# Designing a minibinder for a Sphingomonas Knr4/Smi1-like protein

The target is a Knr4/Smi1-like domain-containing protein from an unclassified Sphingomonas, possibly a single domain of it.

Target sequence: MLFTATPRNRIFVTPRLLMFDGWALVRETQTVSAHSKLKEWWAKTGVLVPIERISDDRIVALEARYKIRLPPDFRAYLSESSPVRQNWDEEMGNWWPFSRIKNIPEEYDSRFTPENADKYLFFLDHCVWCWAWAISCADDATYGSIVTIGGPEKVVAASFSEFVDRYVSDWLSVS

Starting binder: MKEKLIKKAKKFLKKNNDHIKEKLKEQVKFQSPDLASLIEEDFSDEEIDEILIKLFLKGPDKSINEKIKILKKLIKEIKK

The site combines nonpolar and aromatic residues on strands (W88, M92, W131), loops (F112, V128, W129) and a helix (W171, L172) with acidic residues such as E91 and E107. The 80-residue binder meets it with helices 1, 3 and 4 and the loop before helix 4. Every residue numbered above 80 here is the target's, and the rest are the binder's.

All structures and binding outcomes below are computed, not measured. Each variant is built on, and compared with, the best design so far, called the working design.

## 1. H19A and K23F

Does binding get worse or better with H19A and K23F? Worse, the prediction says. In helix 1, H19 rests against target W131 and L172, and K23 against W131. The variant has no reliable pose, so its contacts are unknown, though alanine could hardly cover the same surface as histidine.

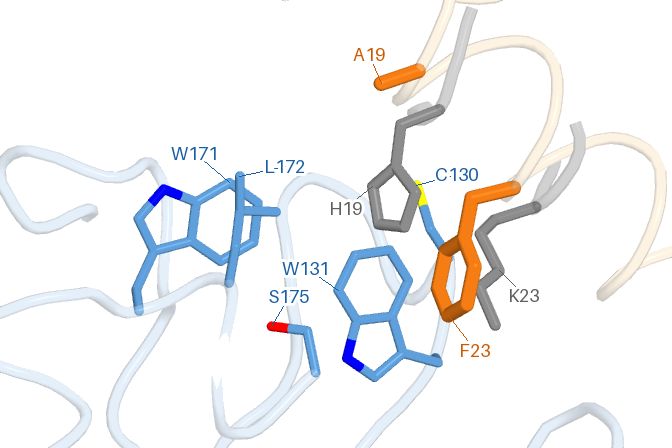
H19A and K23F near target W131, W171 and L172, with old side chains gray, new ones orange and target residues blue. These views use one predicted model apiece and draw its polar contacts as dashes; the discussion ignores those that don't recur across predictions.

## 2. P60Y

Is P60Y a good or a bad idea for binding? A bad one: predicted affinity drops. The loop proline sits against target Q86, W88 and N94, and with tyrosine the binder cannot be placed confidently. Proline's compact ring and restricted backbone may both suit this spot.

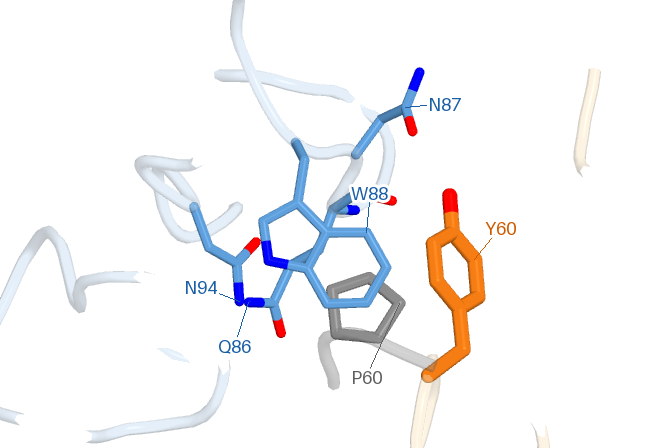
P60Y laid onto the earlier pose, beside target Q86, W88 and N94.

## 3. I20L and G59A

How does a variant with I20L and G59A compare with the working design? It is predicted to underperform. I20 in helix 1 only grazes target H126, C127, C130 and W131, while G59 in helix 3 brushes W88. The new pose is uncertain, and such light contacts do not explain the loss.

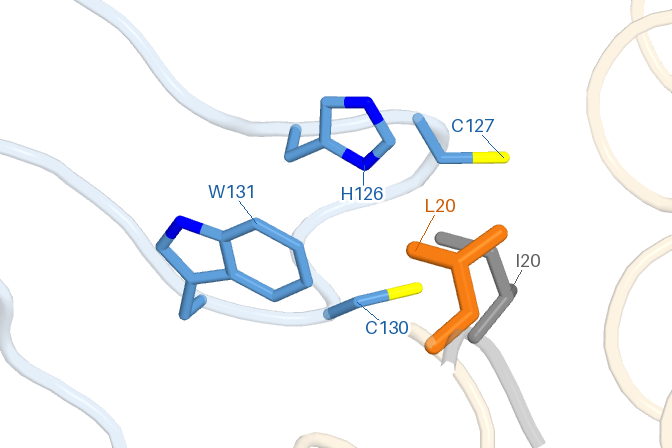
I20L near target H126, C127, C130 and W131.

## 4. F30P, F56A and P60A

What do F30P, F56A and P60A do to binding? They severely impair it in the model. F30 in helix 1 covers target F112, G150 and G151; F56 in helix 3 covers W88, M92, C127 and V128; P60 also touches W88. No dependable pose remains. Removing aromatic rings from separate patches is plausibly costly, but the blame cannot be divided.

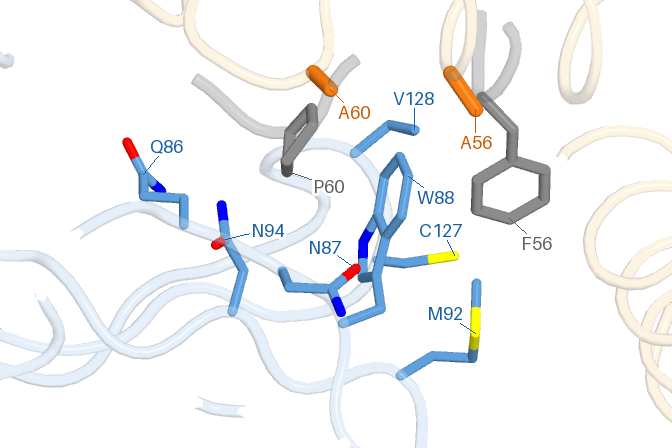
F56A and P60A laid onto the earlier pose, near target W88, M92 and V128.

## 5. K2A and F30P

Are K2A and F30P likely to harm binding? Yes, predicted binding falls, and the pose is again uncertain. K2 has no lasting target contact, so suspicion rests on F30P, which removes the ring from target F112 and puts a helix breaker into helix 1.

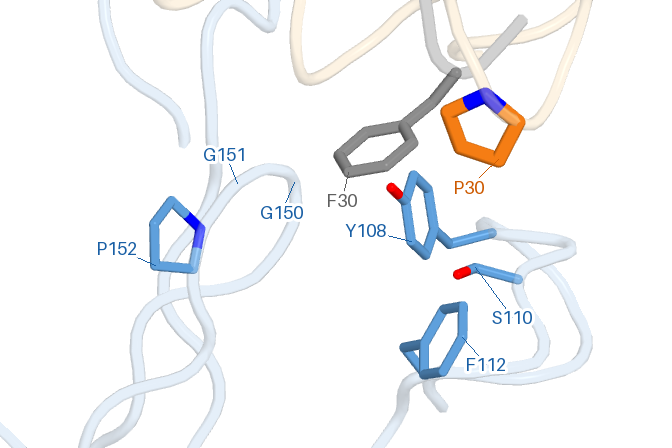
F30P near target F112, G150 and G151.

## 6. K67R and I68L

Do K67R and I68L make binding worse or better? Better, according to the model. In helix 4, K67 touches target V128 and W129 and hydrogen-bonds to the V128 backbone; arginine retains only the V128 packing. Neither residue at 68 makes steady contact, and P60 leaves N94. These contacts do not account for the gain. Both substitutions enter the working design.

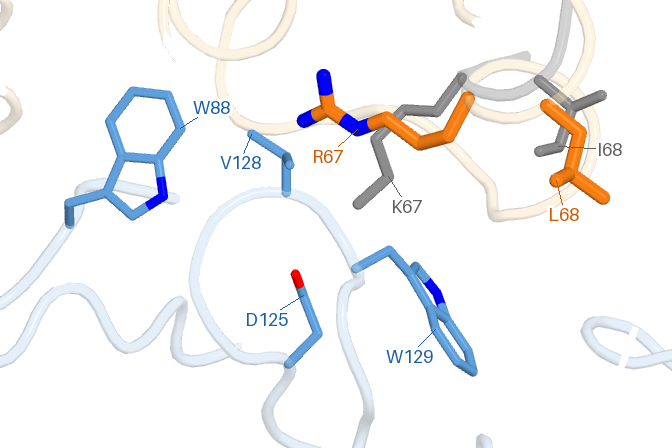
K67R and I68L near target D125, V128 and W129.

## 7. F12V and L52M

Are F12V and L52M a good or a bad idea? A good one: computed affinity rises. In helix 1, valine keeps F12's contacts with target E91 and M92 but gives up H126 and W171. In helix 3, M52 loses leucine's faint touch on V128 and C130. Elsewhere, A9 reaches M92, N16 reaches L172 and I64 reaches W96, while L55 and F56 leave V128. A smaller residue at 12 may let helix 1 settle differently. Both are carried forward.

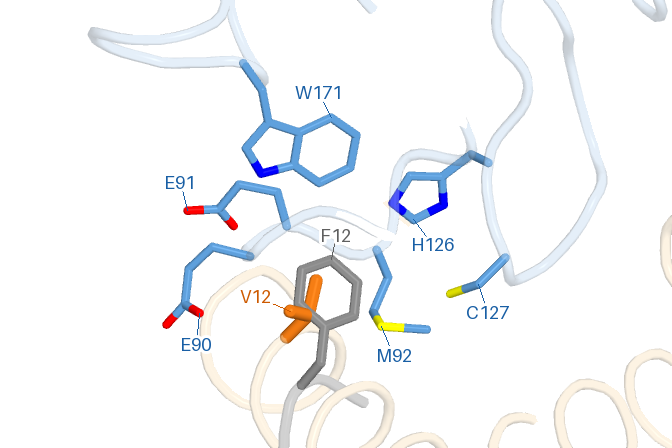
F12V near target E91, M92, H126 and W171.

## 8. I20Q and L68M

How do I20Q and L68M measure up against the working design? They are predicted to fall far short. Q20 gains packing and a hydrogen bond with target W129, where isoleucine had no steady contact. Meanwhile L68, which in the working design now lies against Y108, becomes a methionine touching C130, and binder N65 loses its backbone bond to E107. The new hydrogen bond apparently cannot compensate for disturbing helix 4.

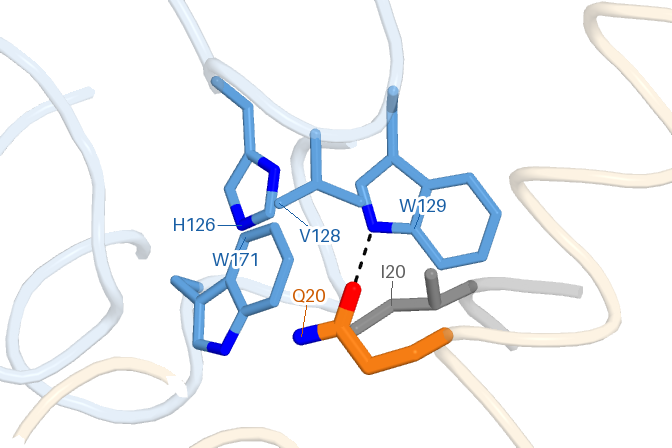
I20Q near target H126, V128 and W129.

## 9. H19T and I64N

What effect do H19T and I64N have? They sharply weaken predicted binding. T19 loses histidine's hydrogen bond to target S175 and scarcely reaches L172. At the start of helix 4, I64 nestles among W96, E107, Y108, F122 and A132; asparagine keeps a backbone bond to E107 but packs only against Y108 and W129. Neighboring N65 loses its backbone bond to E107. A polar amide probably suits this largely nonpolar pocket poorly, though H19T may contribute.

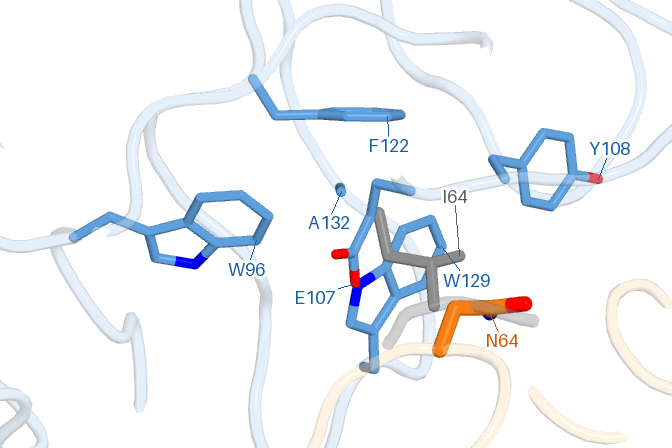
I64N near target W96, Y108, F122 and A132.

## 10. Q27I

Is Q27I likely to be harmful? No, it is predicted to help. In helix 1, glutamine hydrogen-bonds to the target's C130 backbone and touches C130 and G150. Isoleucine gives up that bond and lies against W131 and G150. Covering the tryptophan with a nonpolar side chain seems worth more than the polar contact. Q27I joins the working design.

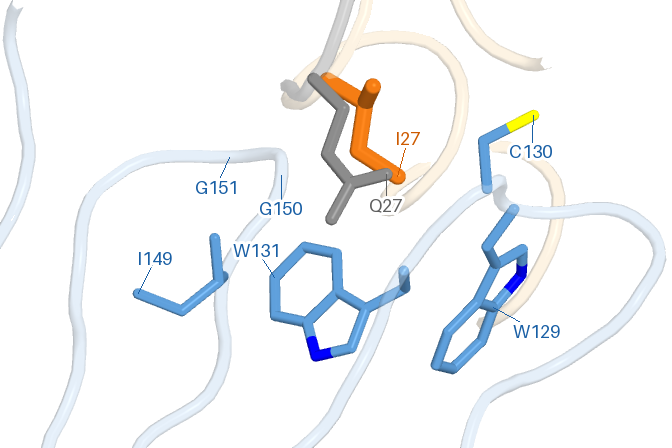
Q27I near target C130, W131 and G150.

## 11. R67K

Is binding worse or better with R67K? Worse, as modelled. In the current working design, R67 forms a salt bridge with target D125. Lysine instead rests on W129 and bonds to its backbone, while I64 loses a backbone bond to E107 and L71 leaves C130. The charge is unchanged, so arginine's reach and broad guanidinium group probably matter.

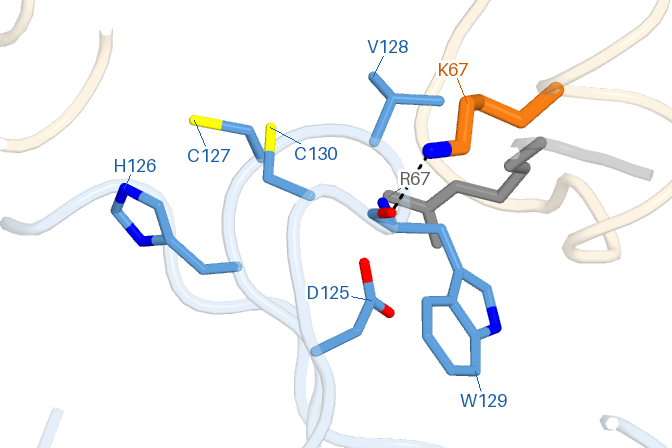
R67K near target D125, V128 and W129.

## 12. H19W, I27T and R67M

Is combining H19W, I27T and R67M a good or a bad idea? A bad one, as predicted binding drops. W19 keeps target L172 and adds S175. T27 hydrogen-bonds to the C130 and G150 backbones but trades W131 for W129. M67 lies on V128 and W129 and cannot form the D125 salt bridge. The result fits the lessons of variants 10 and 11, without isolating a cause.

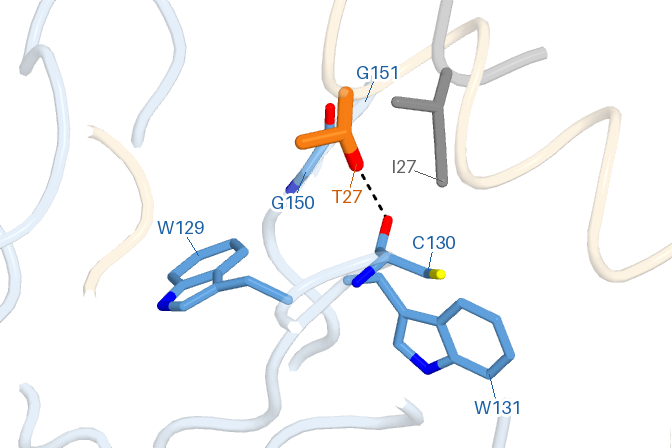
I27T near target W129, C130, W131 and G150.

## 13. L13I and F30Y

How does a variant with L13I and F30Y compare? It is expected to underperform the working design. In helix 1, I13 loses leucine's marginal contact with target V128. Y30 touches F112, G151 and P152 just as phenylalanine does, and elsewhere I64 leaves W96. These small differences offer no clear explanation.

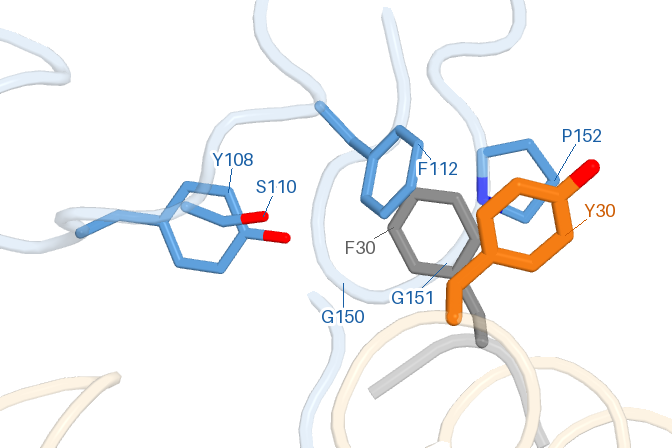
F30Y near target F112, G151 and P152.

## 14. K8Y, K23Y and K62W

What do K8Y, K23Y and K62W do to binding? They impair it in the prediction. K8 in helix 1 lies along target E90 and M92, whereas tyrosine only skims W88 and M92. Y23 escapes the like charge of K154 but moves from W131 to C130. In the loop, W62 keeps the backbone bond to R100. The binder shifts, parting A9 from M92, V12 from E91 and E26 from P152, which suggests the added bulk fits poorly.

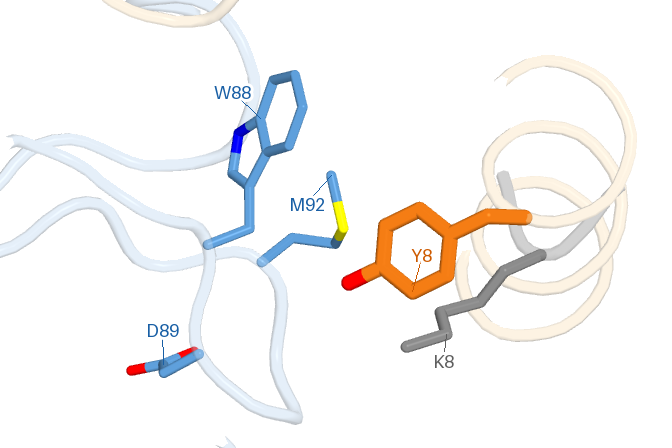
K8Y near target W88, D89 and M92, with the old binder laid onto the new pose.

## 15. N16R and F30I

Are N16R and F30I likely to harm binding? Yes, the predicted loss is large. N16 in helix 1 sits against target W171 and L172, but arginine finds no steady partner. I30 keeps phenylalanine's neighbors, F112, G151 and P152. The pose moves, breaking H19's contact with L172 and Q31's hydrogen bond to Y108. Arginine may be too long here, although losing the ring at 30 could also matter.

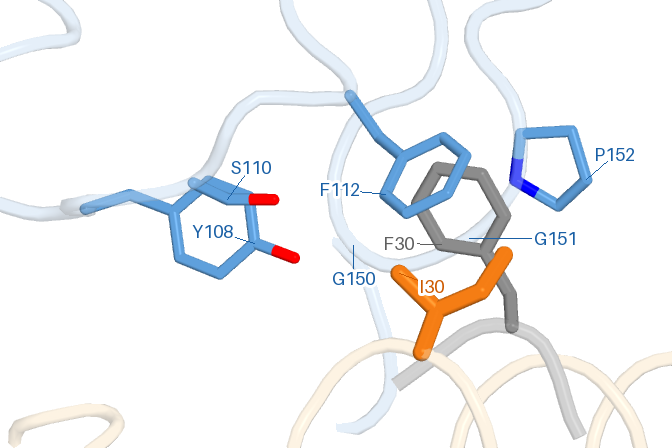
F30I near target F112, G151 and P152.

## 16. K8R, A9L and N65S

Does binding get worse or better with K8R, A9L and N65S? Better, the model predicts. R8 keeps lysine's contacts with target E90 and M92 and adds hydrogen bonds to the W88 and D89 backbones. L9 extends alanine's M92 contact to V128. In helix 4, S65 gives up packing on Y108 and D109 and a bond to the D109 side chain, yet stays bonded to the E107 and D109 backbones. M52 also reaches W129. Fuller nonpolar coverage plausibly helps, though no substitution is isolated. All three are kept.

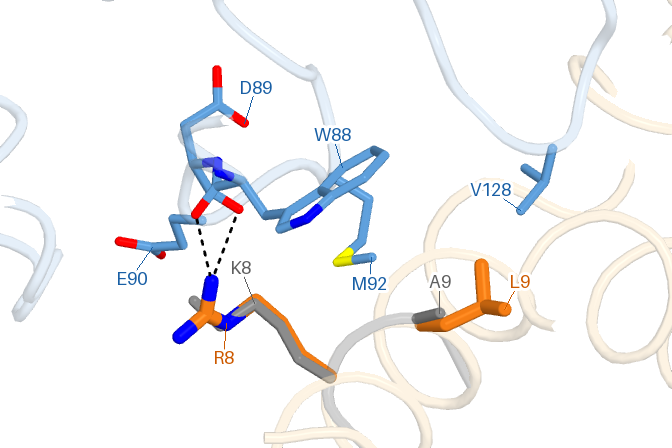
K8R and A9L near target W88, D89, M92 and V128.

## 17. N16V and S63H

Are N16V and S63H a good or a bad idea? A very bad one, with predicted affinity dropping steeply. N16 touches target L172, and S63 in the loop touches E107. The variant yields no trustworthy pose. Valine is less comfortable in helices and histidine might crowd the loop, but both explanations are conjecture.

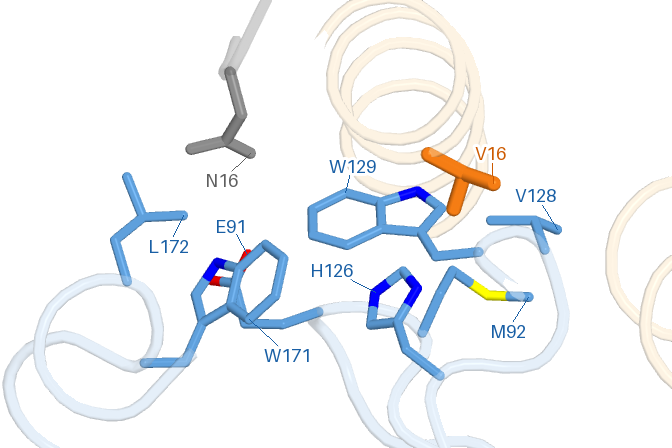
N16V laid onto the earlier pose, near target W171 and L172.

## 18. R8K and I64V

How do R8K and I64V compare with the working design? They are predicted to underperform it. K8 preserves arginine's hydrogen bonds to the target's W88 and D89 backbones. V64, however, loses F122, A132 and the backbone bonds to E107, touching only Y108 and W129, and S63 also leaves E107. The likelier cause is that valine, one carbon smaller, underfills the pocket.

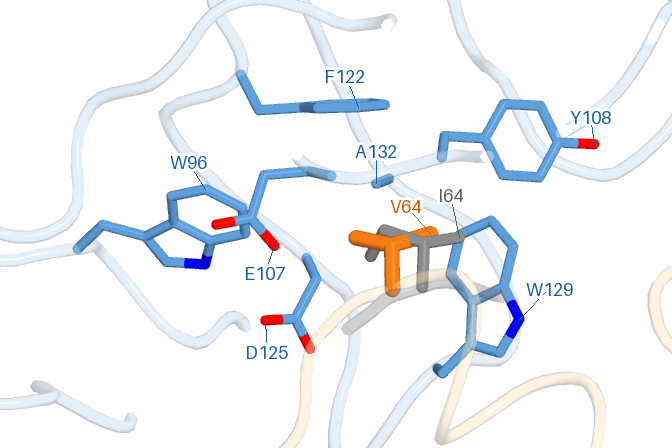
I64V near target E107, Y108, F122 and A132.

## What this target wants

The best design is variant 16, predicted to bind far better than the start, with a confidently modelled interface. It carries K8R, A9L, F12V, Q27I, L52M, N65S, K67R and I68L.

Final binder: MKEKLIKRLKKVLKKNNDHIKEKLKEIVKFQSPDLASLIEEDFSDEEIDEIMIKLFLKGPDKSISERLKILKKLIKEIKK

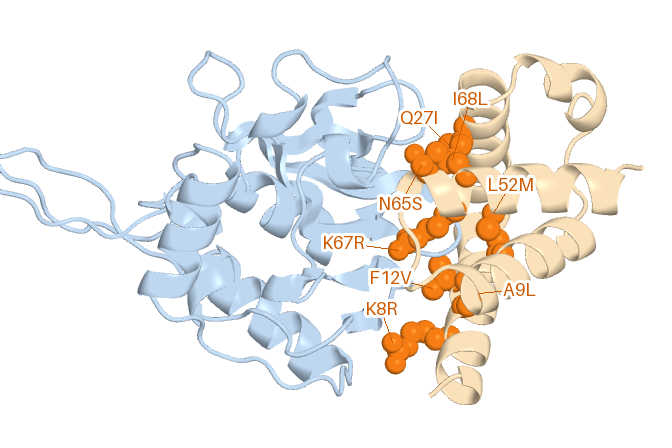
The final complex, with the target pale blue, the binder pale orange and side chains that differ from the start as orange spheres.

Along helix 1, the predictions favor aliphatic L9 and V12 over target M92, beside R8, which bonds to the neighboring strand's backbone. Farther on, they favor modestly sized N16 and H19 against L172, isoleucine at 27 against W131, and phenylalanine at 30 against F112, G151 and P152. F56 and the compact P60 cover target W88.

In helix 4, they favor isoleucine at 64, filling the pocket of Y108, F122 and A132, and arginine at 67 to pair with D125. Backbone hydrogen bonds from binder positions 64 and 65 to E107 appear worth protecting, since several weaker variants lose some of them.

The predictions argue against tyrosine at 60, lysine at 67 and glutamine at 27, each compared through a single substitution. Smaller or polar residues at 64, and replacements at 16, 19, 23 or 30, also look unpromising, though they were tested only in combinations. Overall, the models favor well-fitted nonpolar packing and an intact backbone pairing over extra hydrogen bonds or bulk gained at their expense.